# Varying a nanobody against a bacterial GIY-YIG domain-containing protein

Target sequence: MARRPHYHVYVIELSKDVLLEPRFRKSNPDYVEGQPCVYVGMTGLDPDVRFDKHKAGIQANRYVTKYGLRLLPDLYEGFNPMRYEDAQAREVEIGIDLRSAGFGVWQA

Starting nanobody (VHH) sequence: QLQLVESGGGLVQAGGSMRLSCAASGTSNIFGTGWHRQAPGKQRELVAKIIADFTTYDDSVKGRFTISRDNTKNTVYLQMNSLKVEDTAVYYCAAYELSSSGRTYWGQGTQVTVSS

Folding the sequences together gives this model.
Amino acid sequence: MARRPHYHVYVIELSKDVLLEPRFRKSNPDYVEGQPCVYVGMTGLDPDVRFDKHKAGIQANRYVTKYGLRLLPDLYEGFNPMRYEDAQAREVEIGIDLRSAGFGVWQA
Amino acid sequence: QLQLVESGGGLVQAGGSMRLSCAASGTSNIFGTGWHRQAPGKQRELVAKIIADFTTYDDSVKGRFTISRDNTKNTVYLQMNSLKVEDTAVYYCAAYELSSSGRTYWGQGTQVTVSS
Repeated sequence: MARRPHYHVYVIELSKDVLLEPRFRKSNPDYVEGQPCVYVGMTGLDPDVRFDKHKAGIQANRYVTKYGLRLLPDLYEGFNPMRYEDAQAREVEIGIDLRSAGFGVWQA
Repeated sequence: QLQLVESGGGLVQAGGSMRLSCAASGTSNIFGTGWHRQAPGKQRELVAKIIADFTTYDDSVKGRFTISRDNTKNTVYLQMNSLKVEDTAVYYCAAYELSSSGRTYWGQGTQVTVSS
């Protein structure tokens, strides 16, 4: 019997103050000024739970802890849930798509 | 399968307005929607797109064109104001699938001709 897919991709809006971070700027050479900044990730948890953990600093990405504003479910809810390998691929593809739209993107 | 049906194109005088519509039917795994255009002898280029609640416009149409979406009708609109002769092109509705293939779905295009 096939294992139930339970991995989730998610996208979090980041405050534009993240643009003050040199490494964020360096990983977004095509960023269009004025466009949104986001974090793209994957988790075995509900994205709401994962976001809360980020904000609390628990196994967290420091940009999400410091700059995270809200989840953007319109950008990911239709994919979930997925198998682990599919979620990994989707996380990468969302980052590519959003960078091509001029967004600033962070992925860890 | 996703199908896109465009309407609203035609002939318009410079300075005029026109609204394009694109009705979508089928799958719901759409990352975003948008409008592209192709003028004679040129490559197809982005005009406007909407991703979540964020919009992006080509610089040449900012302040003149507005993209919007009616989720109850699965329809995306392009309101084109202050039209110029250089806006003459075939306009294509696009839907960007959220899948590992990264597929883009296209309408058949609608001609917009702006006369001086």

The site on the target combined a hydrophobic patch, including helical Leu75, Phe79 and Leu98 and loop residues Pro36, Leu72 and Phe103, with polar residues such as Glu13, Gln35, Arg70 and Asp97. The nanobody met it with all three binding loops, CDR1, CDR2 and CDR3. Residues are numbered sequentially along each chain, not by an antibody scheme.

All structures and effects on binding described here were computed, and none was measured in a laboratory. Each round mutated the current lead, the best design up to that point, and was compared with it.

## Round 1: phenylalanine 54 to proline

In CDR2, Phe54 lay against the target's Glu13, Pro36, Leu72 and Phe103. Proline came out behind in the prediction and was dropped. The variant could not be placed reliably, perhaps because proline removed the aromatic surface and constrained the loop's backbone.

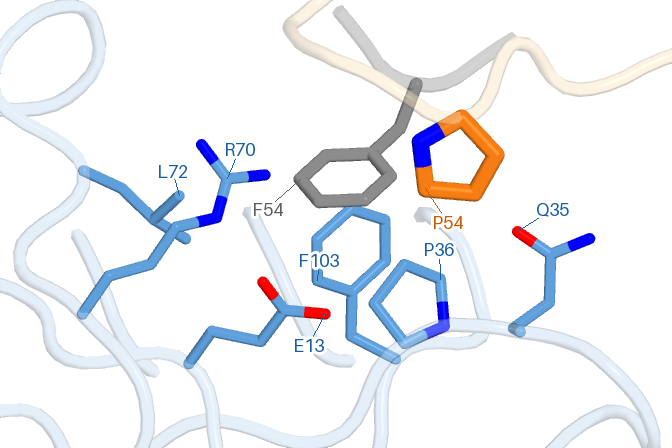
Phenylalanine 54 (gray) to proline (orange), overlaid on the earlier pose, with target Glu13, Pro36, Leu72 and Phe103 in blue. Here and below, any dashes link polar atoms that lie close in one sampled model; the text follows the consensus of the predictions, so the two can differ.

## Round 2: aspartate 53 to leucine

The neighboring CDR2 residue, Asp53, formed a salt bridge with target Arg70. The prediction put leucine behind, so the starting design remained the current lead. No dependable binding arrangement emerged. Leucine is similar in size but uncharged, which suggests that the charge pairing mattered.

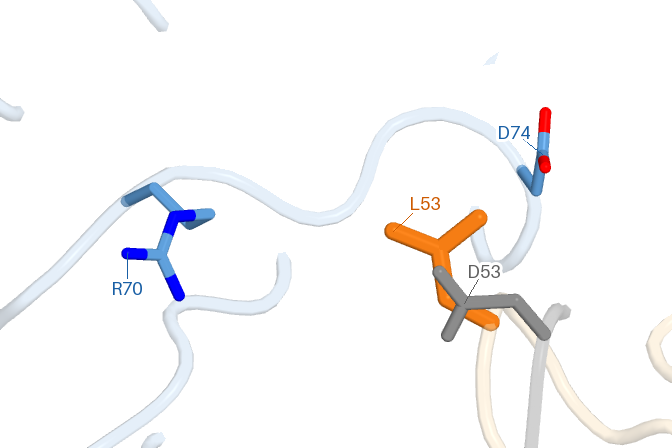
Aspartate 53 to leucine, beside target Arg70 and Asp74.

## Round 3: phenylalanine 31 to methionine

Phe31 of CDR1 rested on the target's Asp97 and Leu98. Methionine came out far ahead in the prediction, and this variant became the current lead. Met31 kept both contacts and added target Ala101, while the binder's Leu98 in CDR3 gained contact with target Leu75. A flexible, unbranched side chain probably followed the helix surface better than a rigid ring.

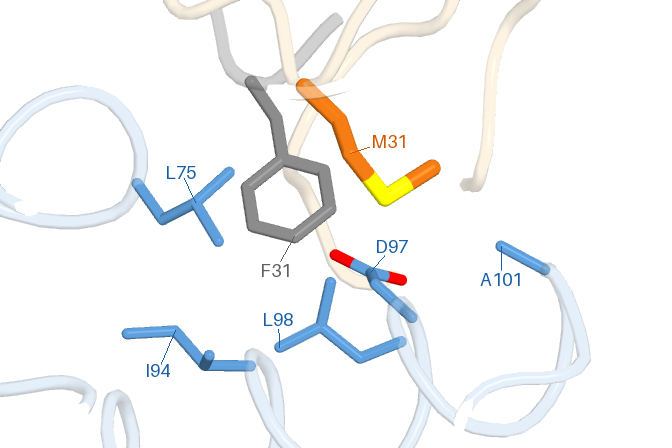
Phenylalanine 31 to methionine, with target Asp97, Leu98 and Ala101.

## Round 4: methionine 31 to tryptophan and phenylalanine 54 to isoleucine

Met31 touched target Asp97, Leu98 and Ala101, and Phe54 occupied the patch around target Pro36 and Phe103. Together the mutations fell far behind in the prediction and were discarded. The modelled complex was uncertain. Tryptophan may have crowded the helix, or isoleucine may have underfilled the patch, but their effects could not be separated.

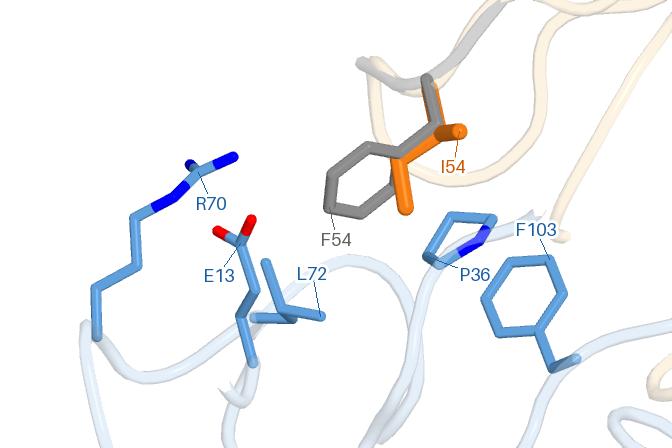
Phenylalanine 54 to isoleucine, overlaid on the earlier pose, with target Glu13, Pro36, Leu72 and Phe103.

## Round 5: phenylalanine 54 to leucine

This mutation replaced only the CDR2 ring that met target Glu13, Pro36, Leu72 and Phe103. It came out far behind the current lead in the prediction, with no trustworthy placement on the target. Since leucine is also hydrophobic, the position seemed to need more than that, most likely the reach and flat face of a ring.

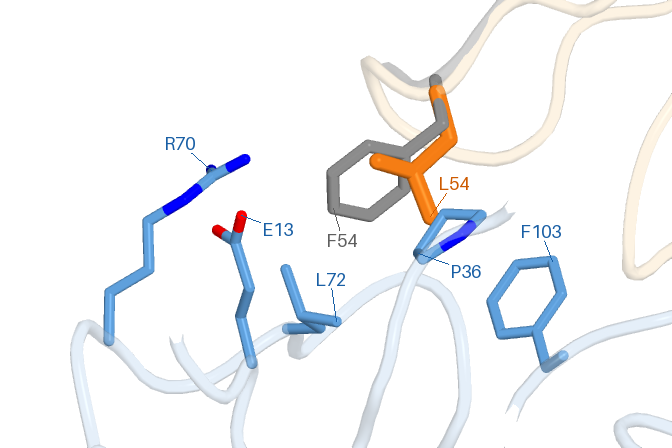
Phenylalanine 54 to leucine, overlaid on the earlier pose, near target Glu13, Pro36, Leu72 and Phe103.

## Round 6: aspartate 53 to arginine

Here the CDR2 partner of target Arg70 changed from negative to positive. The prediction left the variant far behind, and Asp53 stayed. The nanobody had no well-defined position on the target. Arginine could not preserve the salt bridge and probably added repulsion between like charges.

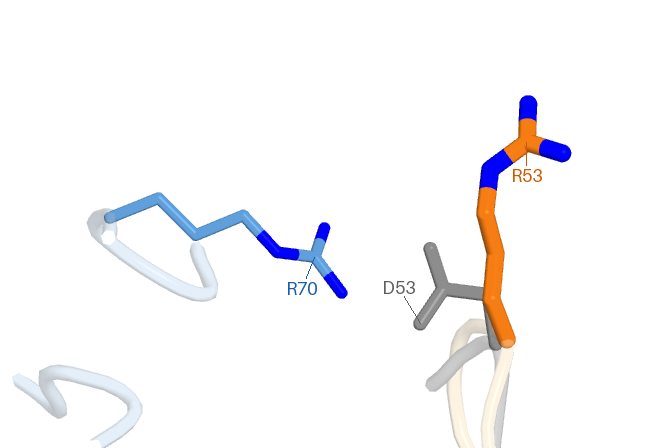
Aspartate 53 to arginine, overlaid on the earlier pose, next to target Arg70.

## Round 7: aspartate 53 to glycine and leucine 98 to isoleucine

In the current lead, Asp53 paired with target Arg70, and CDR3's Leu98 lay against target Leu75, Phe79 and Asp97. The double mutant finished far behind in the prediction and lacked a reliable binding mode. Glycine removed the charge, while isoleucine moved a branch closer to the backbone. Losing the salt bridge was a plausible cause given the earlier rounds, though isoleucine's share was unknown.

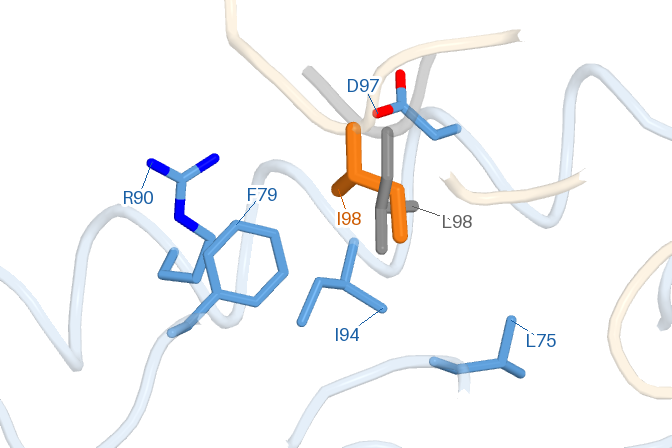
Binder leucine 98 to isoleucine, with target Leu75, Phe79, Ile94 and Asp97.

## Round 8: phenylalanine 54 to valine and leucine 98 to glutamate

Both binder residues covered nonpolar surface, Phe54 at target Leu72 and Phe103, and Leu98 at target Leu75 and Phe79. This pair came out far behind in the prediction and was not kept. No convincing complex was modelled. Valine offers much less surface than phenylalanine, and burying glutamate's charge is costly, so either could have been responsible.

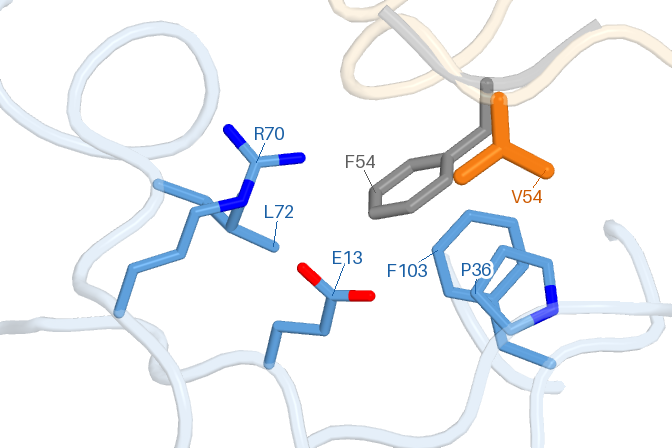
Phenylalanine 54 to valine, overlaid on the earlier pose, with target Glu13, Pro36, Leu72 and Phe103.

## Round 9: glycine 32 to leucine and leucine 98 to phenylalanine

Gly32 in CDR1 had no consistent contact with the target, whereas the binder's Leu98 touched target Leu75, Phe79 and Asp97. Enlarging both put the design far behind the current lead in the prediction and left its placement unresolved. Added bulk may have disturbed the loops or the interface, but this round alone could not show at which position.

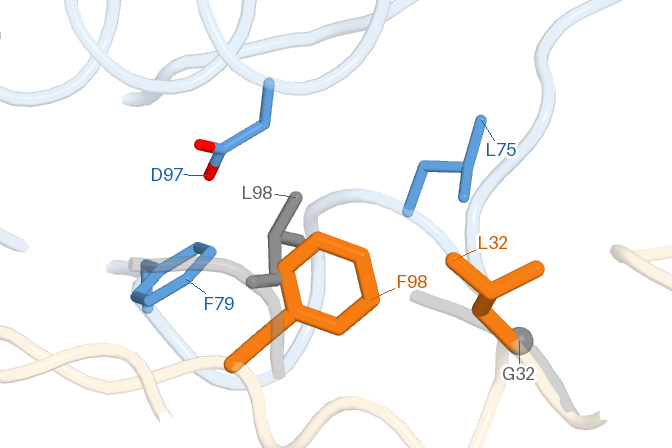
Binder glycine 32 to leucine and leucine 98 to phenylalanine, overlaid on the earlier pose, with target Leu75, Phe79 and Asp97.

## Round 10: alanine 52 to arginine

The methyl group of Ala52, in CDR2, sat against target Leu75. Arginine landed far behind in the prediction, so alanine was retained. The variant's binding geometry was uncertain. A long, charged side chain probably fitted poorly into this small nonpolar contact.

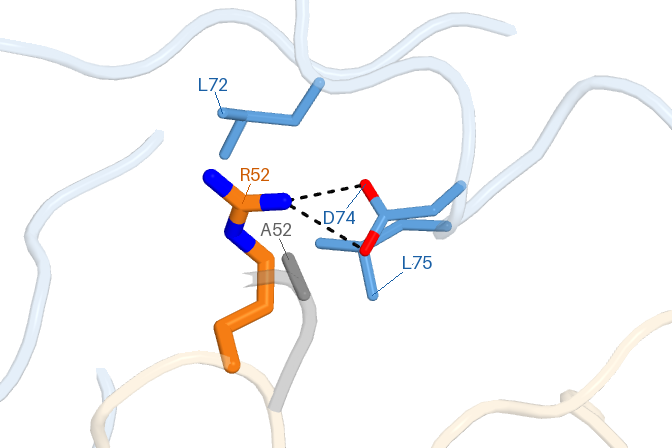
Alanine 52 to arginine, beside target Leu72, Asp74 and Leu75.

## Round 11: leucine 98 to phenylalanine

The binder's Leu98, in contact with target Leu75, Phe79 and Asp97, was now mutated alone. The variant came out far ahead in the prediction and became the current lead, carrying Met31 and Phe98. The ring kept those contacts and also reached target Ile94, apparently filling the hydrophobic surface between the helices more fully.

This result also pointed to Leu32, alone or in combination, as the problem in round 9. A favorable mutation can be hidden by the one that accompanies it.

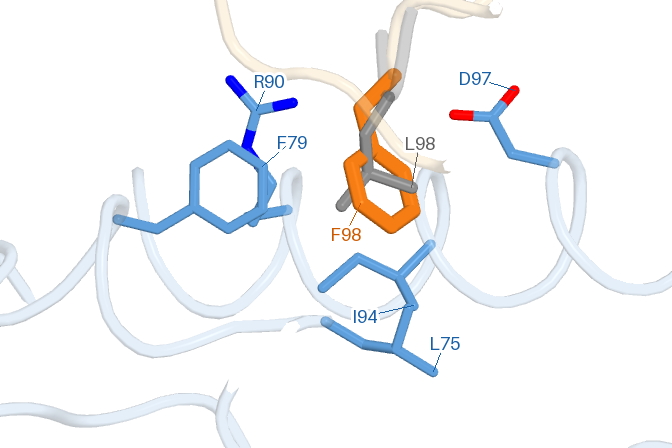
Binder leucine 98 to phenylalanine, with target Leu75, Phe79, Ile94 and Asp97.

## Round 12: isoleucine 51 to phenylalanine

Ile51 of CDR2 leaned on target Phe103. In the prediction, phenylalanine came out behind and was set aside. Phe51 touched target Ala101 as well as Phe103, and the binder's Phe98 gained target Leu98. However, Met31 lost target Ala101 and Phe54 lost target Phe103, suggesting that the new ring took surface away from its neighbors.

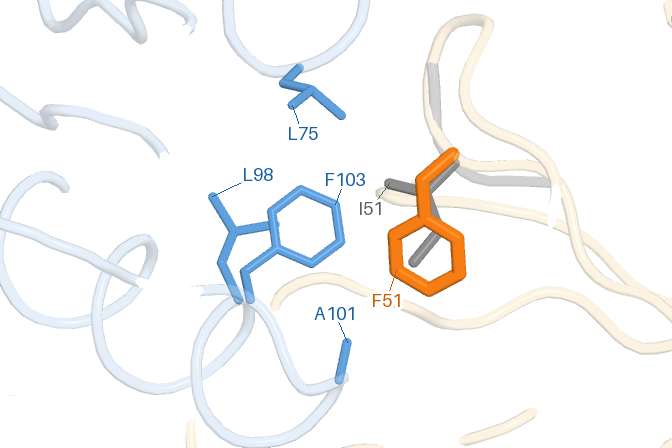
Isoleucine 51 to phenylalanine, among target Leu75, Leu98, Ala101 and Phe103.

## Round 13: serine 100 to histidine

The binder's Ser100, in CDR3, only grazed target Glu93 and Asp97. Histidine came out about level in the prediction, and the current lead was unchanged. It brushed the same residues plus target Ile96, while the binder's Lys49 lost its hydrogen bond to the backbone of target Ala101. The position probably lay too near the rim for this exchange to matter much.

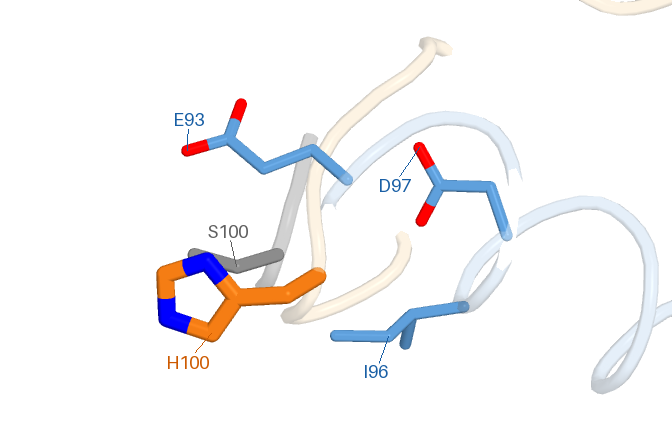
Binder serine 100 to histidine, near target Glu93, Ile96 and Asp97.

## Round 14: isoleucine 51 to leucine

This mutation swapped the CDR2 residue resting on target Phe103 for its isomer. The prediction placed it behind the current lead. Leu51 still touched target Phe103, but the hydrogen bond from Lys49 to target Ala101 disappeared. Round 13 had lost that bond without a clear cost, so the contacts did not fully explain the result. Both mutations at position 51 hinted that isoleucine's particular shape mattered.

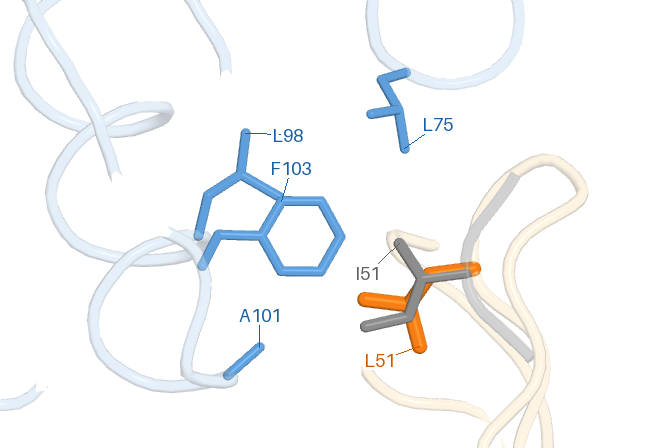
Isoleucine 51 to leucine, with target Leu75, Leu98, Ala101 and Phe103.

## Round 15: alanine 52 to asparagine and threonine 56 to histidine

Within CDR2, Ala52 touched target Leu75 and Thr56 hydrogen-bonded to target Gln35. The pair came out behind in the prediction, and neither was kept. Asn52 reached target Leu72 as well as Leu75, and His56 preserved the hydrogen bond, so no lost contact accounted for the outcome. A polar amide against leucines may have been unfavorable, but neither mutation was tested alone.

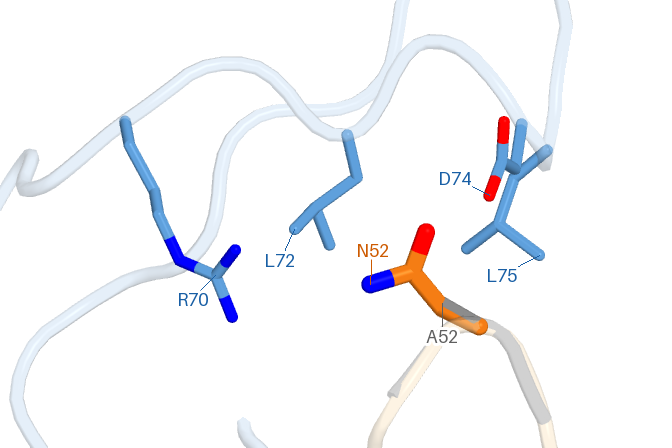
Alanine 52 to asparagine, with target Arg70, Leu72, Asp74 and Leu75.

## Round 16: lysine 49 to valine and aspartate 53 to tryptophan

These CDR2 residues made polar links, Lys49 to the backbone of target Ala101 and Asp53 to target Arg70. Replacing both sent the design far behind the current lead in the prediction, without a credible docked arrangement. Neither new side chain could reproduce the old link. The result fitted a need for Asp53, although valine may have contributed.

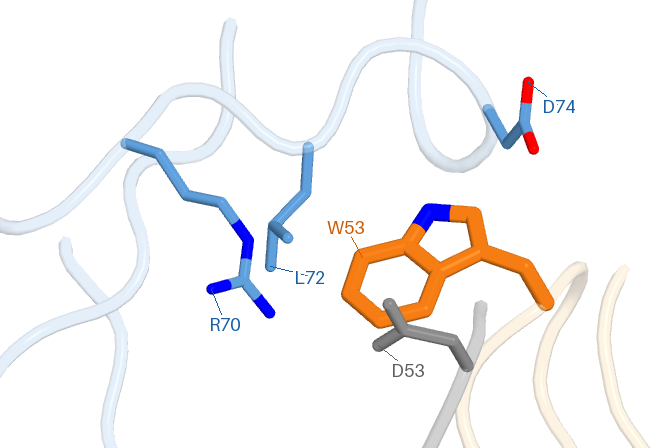
Aspartate 53 to tryptophan, beside target Arg70, Leu72 and Asp74.

## Round 17: tyrosine 96 to arginine and serine 99 to glycine

In CDR3, Tyr96 made no lasting contact with the target, and Ser99 formed a backbone hydrogen bond to target Asp97. The variant came out ahead in the prediction and became the current lead.

Arg96 hydrogen-bonded to target Ser100, Gly99 kept the backbone bond, and Phe98 gained target Leu98. Meanwhile, Met31 and Lys49 lost their contacts with target Ala101, and Thr56 lost its bond to target Gln35. Arginine's reach and glycine's flexibility may have seated CDR3 better, but neither could be credited separately.

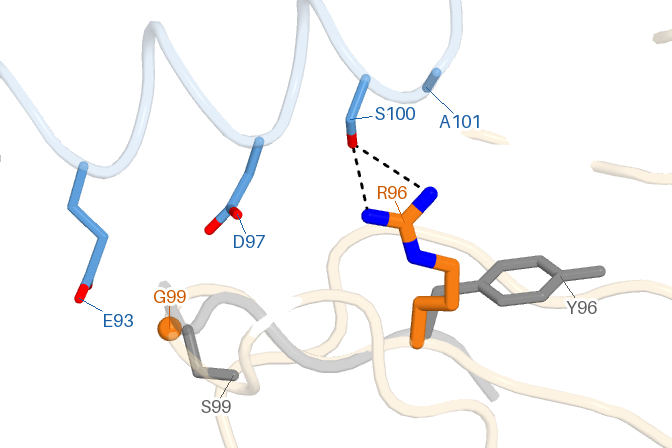
Tyrosine 96 to arginine and serine 99 to glycine, with target Glu93, Asp97, Ser100 and Ala101.

## The final design

The round 17 variant was the best overall and stood far ahead of the start in the prediction. It carried Met31, Arg96, Phe98 and Gly99. Its confidently modelled interface also included CDR1's Asn29 against target Phe79 and a salt bridge from framework Arg69 to target Asp74.

Final sequence: QLQLVESGGGLVQAGGSMRLSCAASGTSNIMGTGWHRQAPGKQRELVAKIIADFTTYDDSVKGRFTISRDNTKNTVYLQMNSLKVEDTAVYYCAAREFGSSGRTYWGQGTQVTVSS

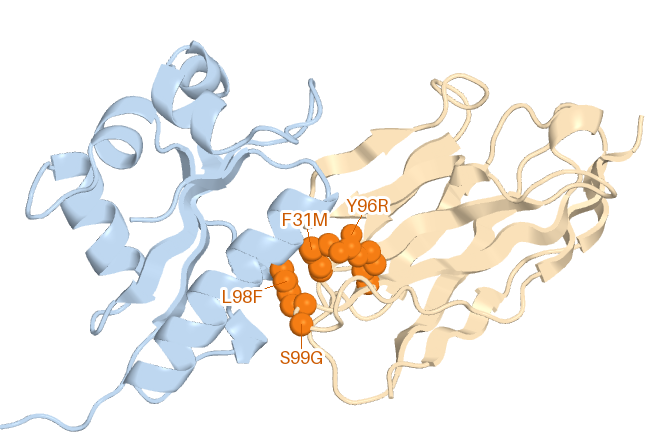
The final complex, with the target pale blue, the binder pale orange and side chains that differ from the start as orange spheres.

## What this target wants from a binder

The predictions favored hydrophobic side chains matched in shape to each part of the site. The largest gains came from flexible methionine at binder position 31, against target Asp97 and Leu98, and from phenylalanine at binder position 98, across target Leu75, Phe79 and Ile94. In CDR2 they favored isoleucine at 51, a small alanine at 52 and an aromatic ring at 54.

Among polar contacts, they favored aspartate at 53 opposite target Arg70, since every variant lacking it fell behind. Arginine at 96 and glycine at 99 were favored as a pair, bonding to target Ser100 and Asp97, while binder position 100 accepted either serine or histidine.

The predictions argued against removing or reversing the charge at 53, trading the ring at 54 for an aliphatic side chain, and placing arginine at 52. Bulk at 32 also looked unfavorable. Tryptophan at 31 and isoleucine or glutamate at 98 appeared only alongside other suspect mutations, so the case against them was weaker.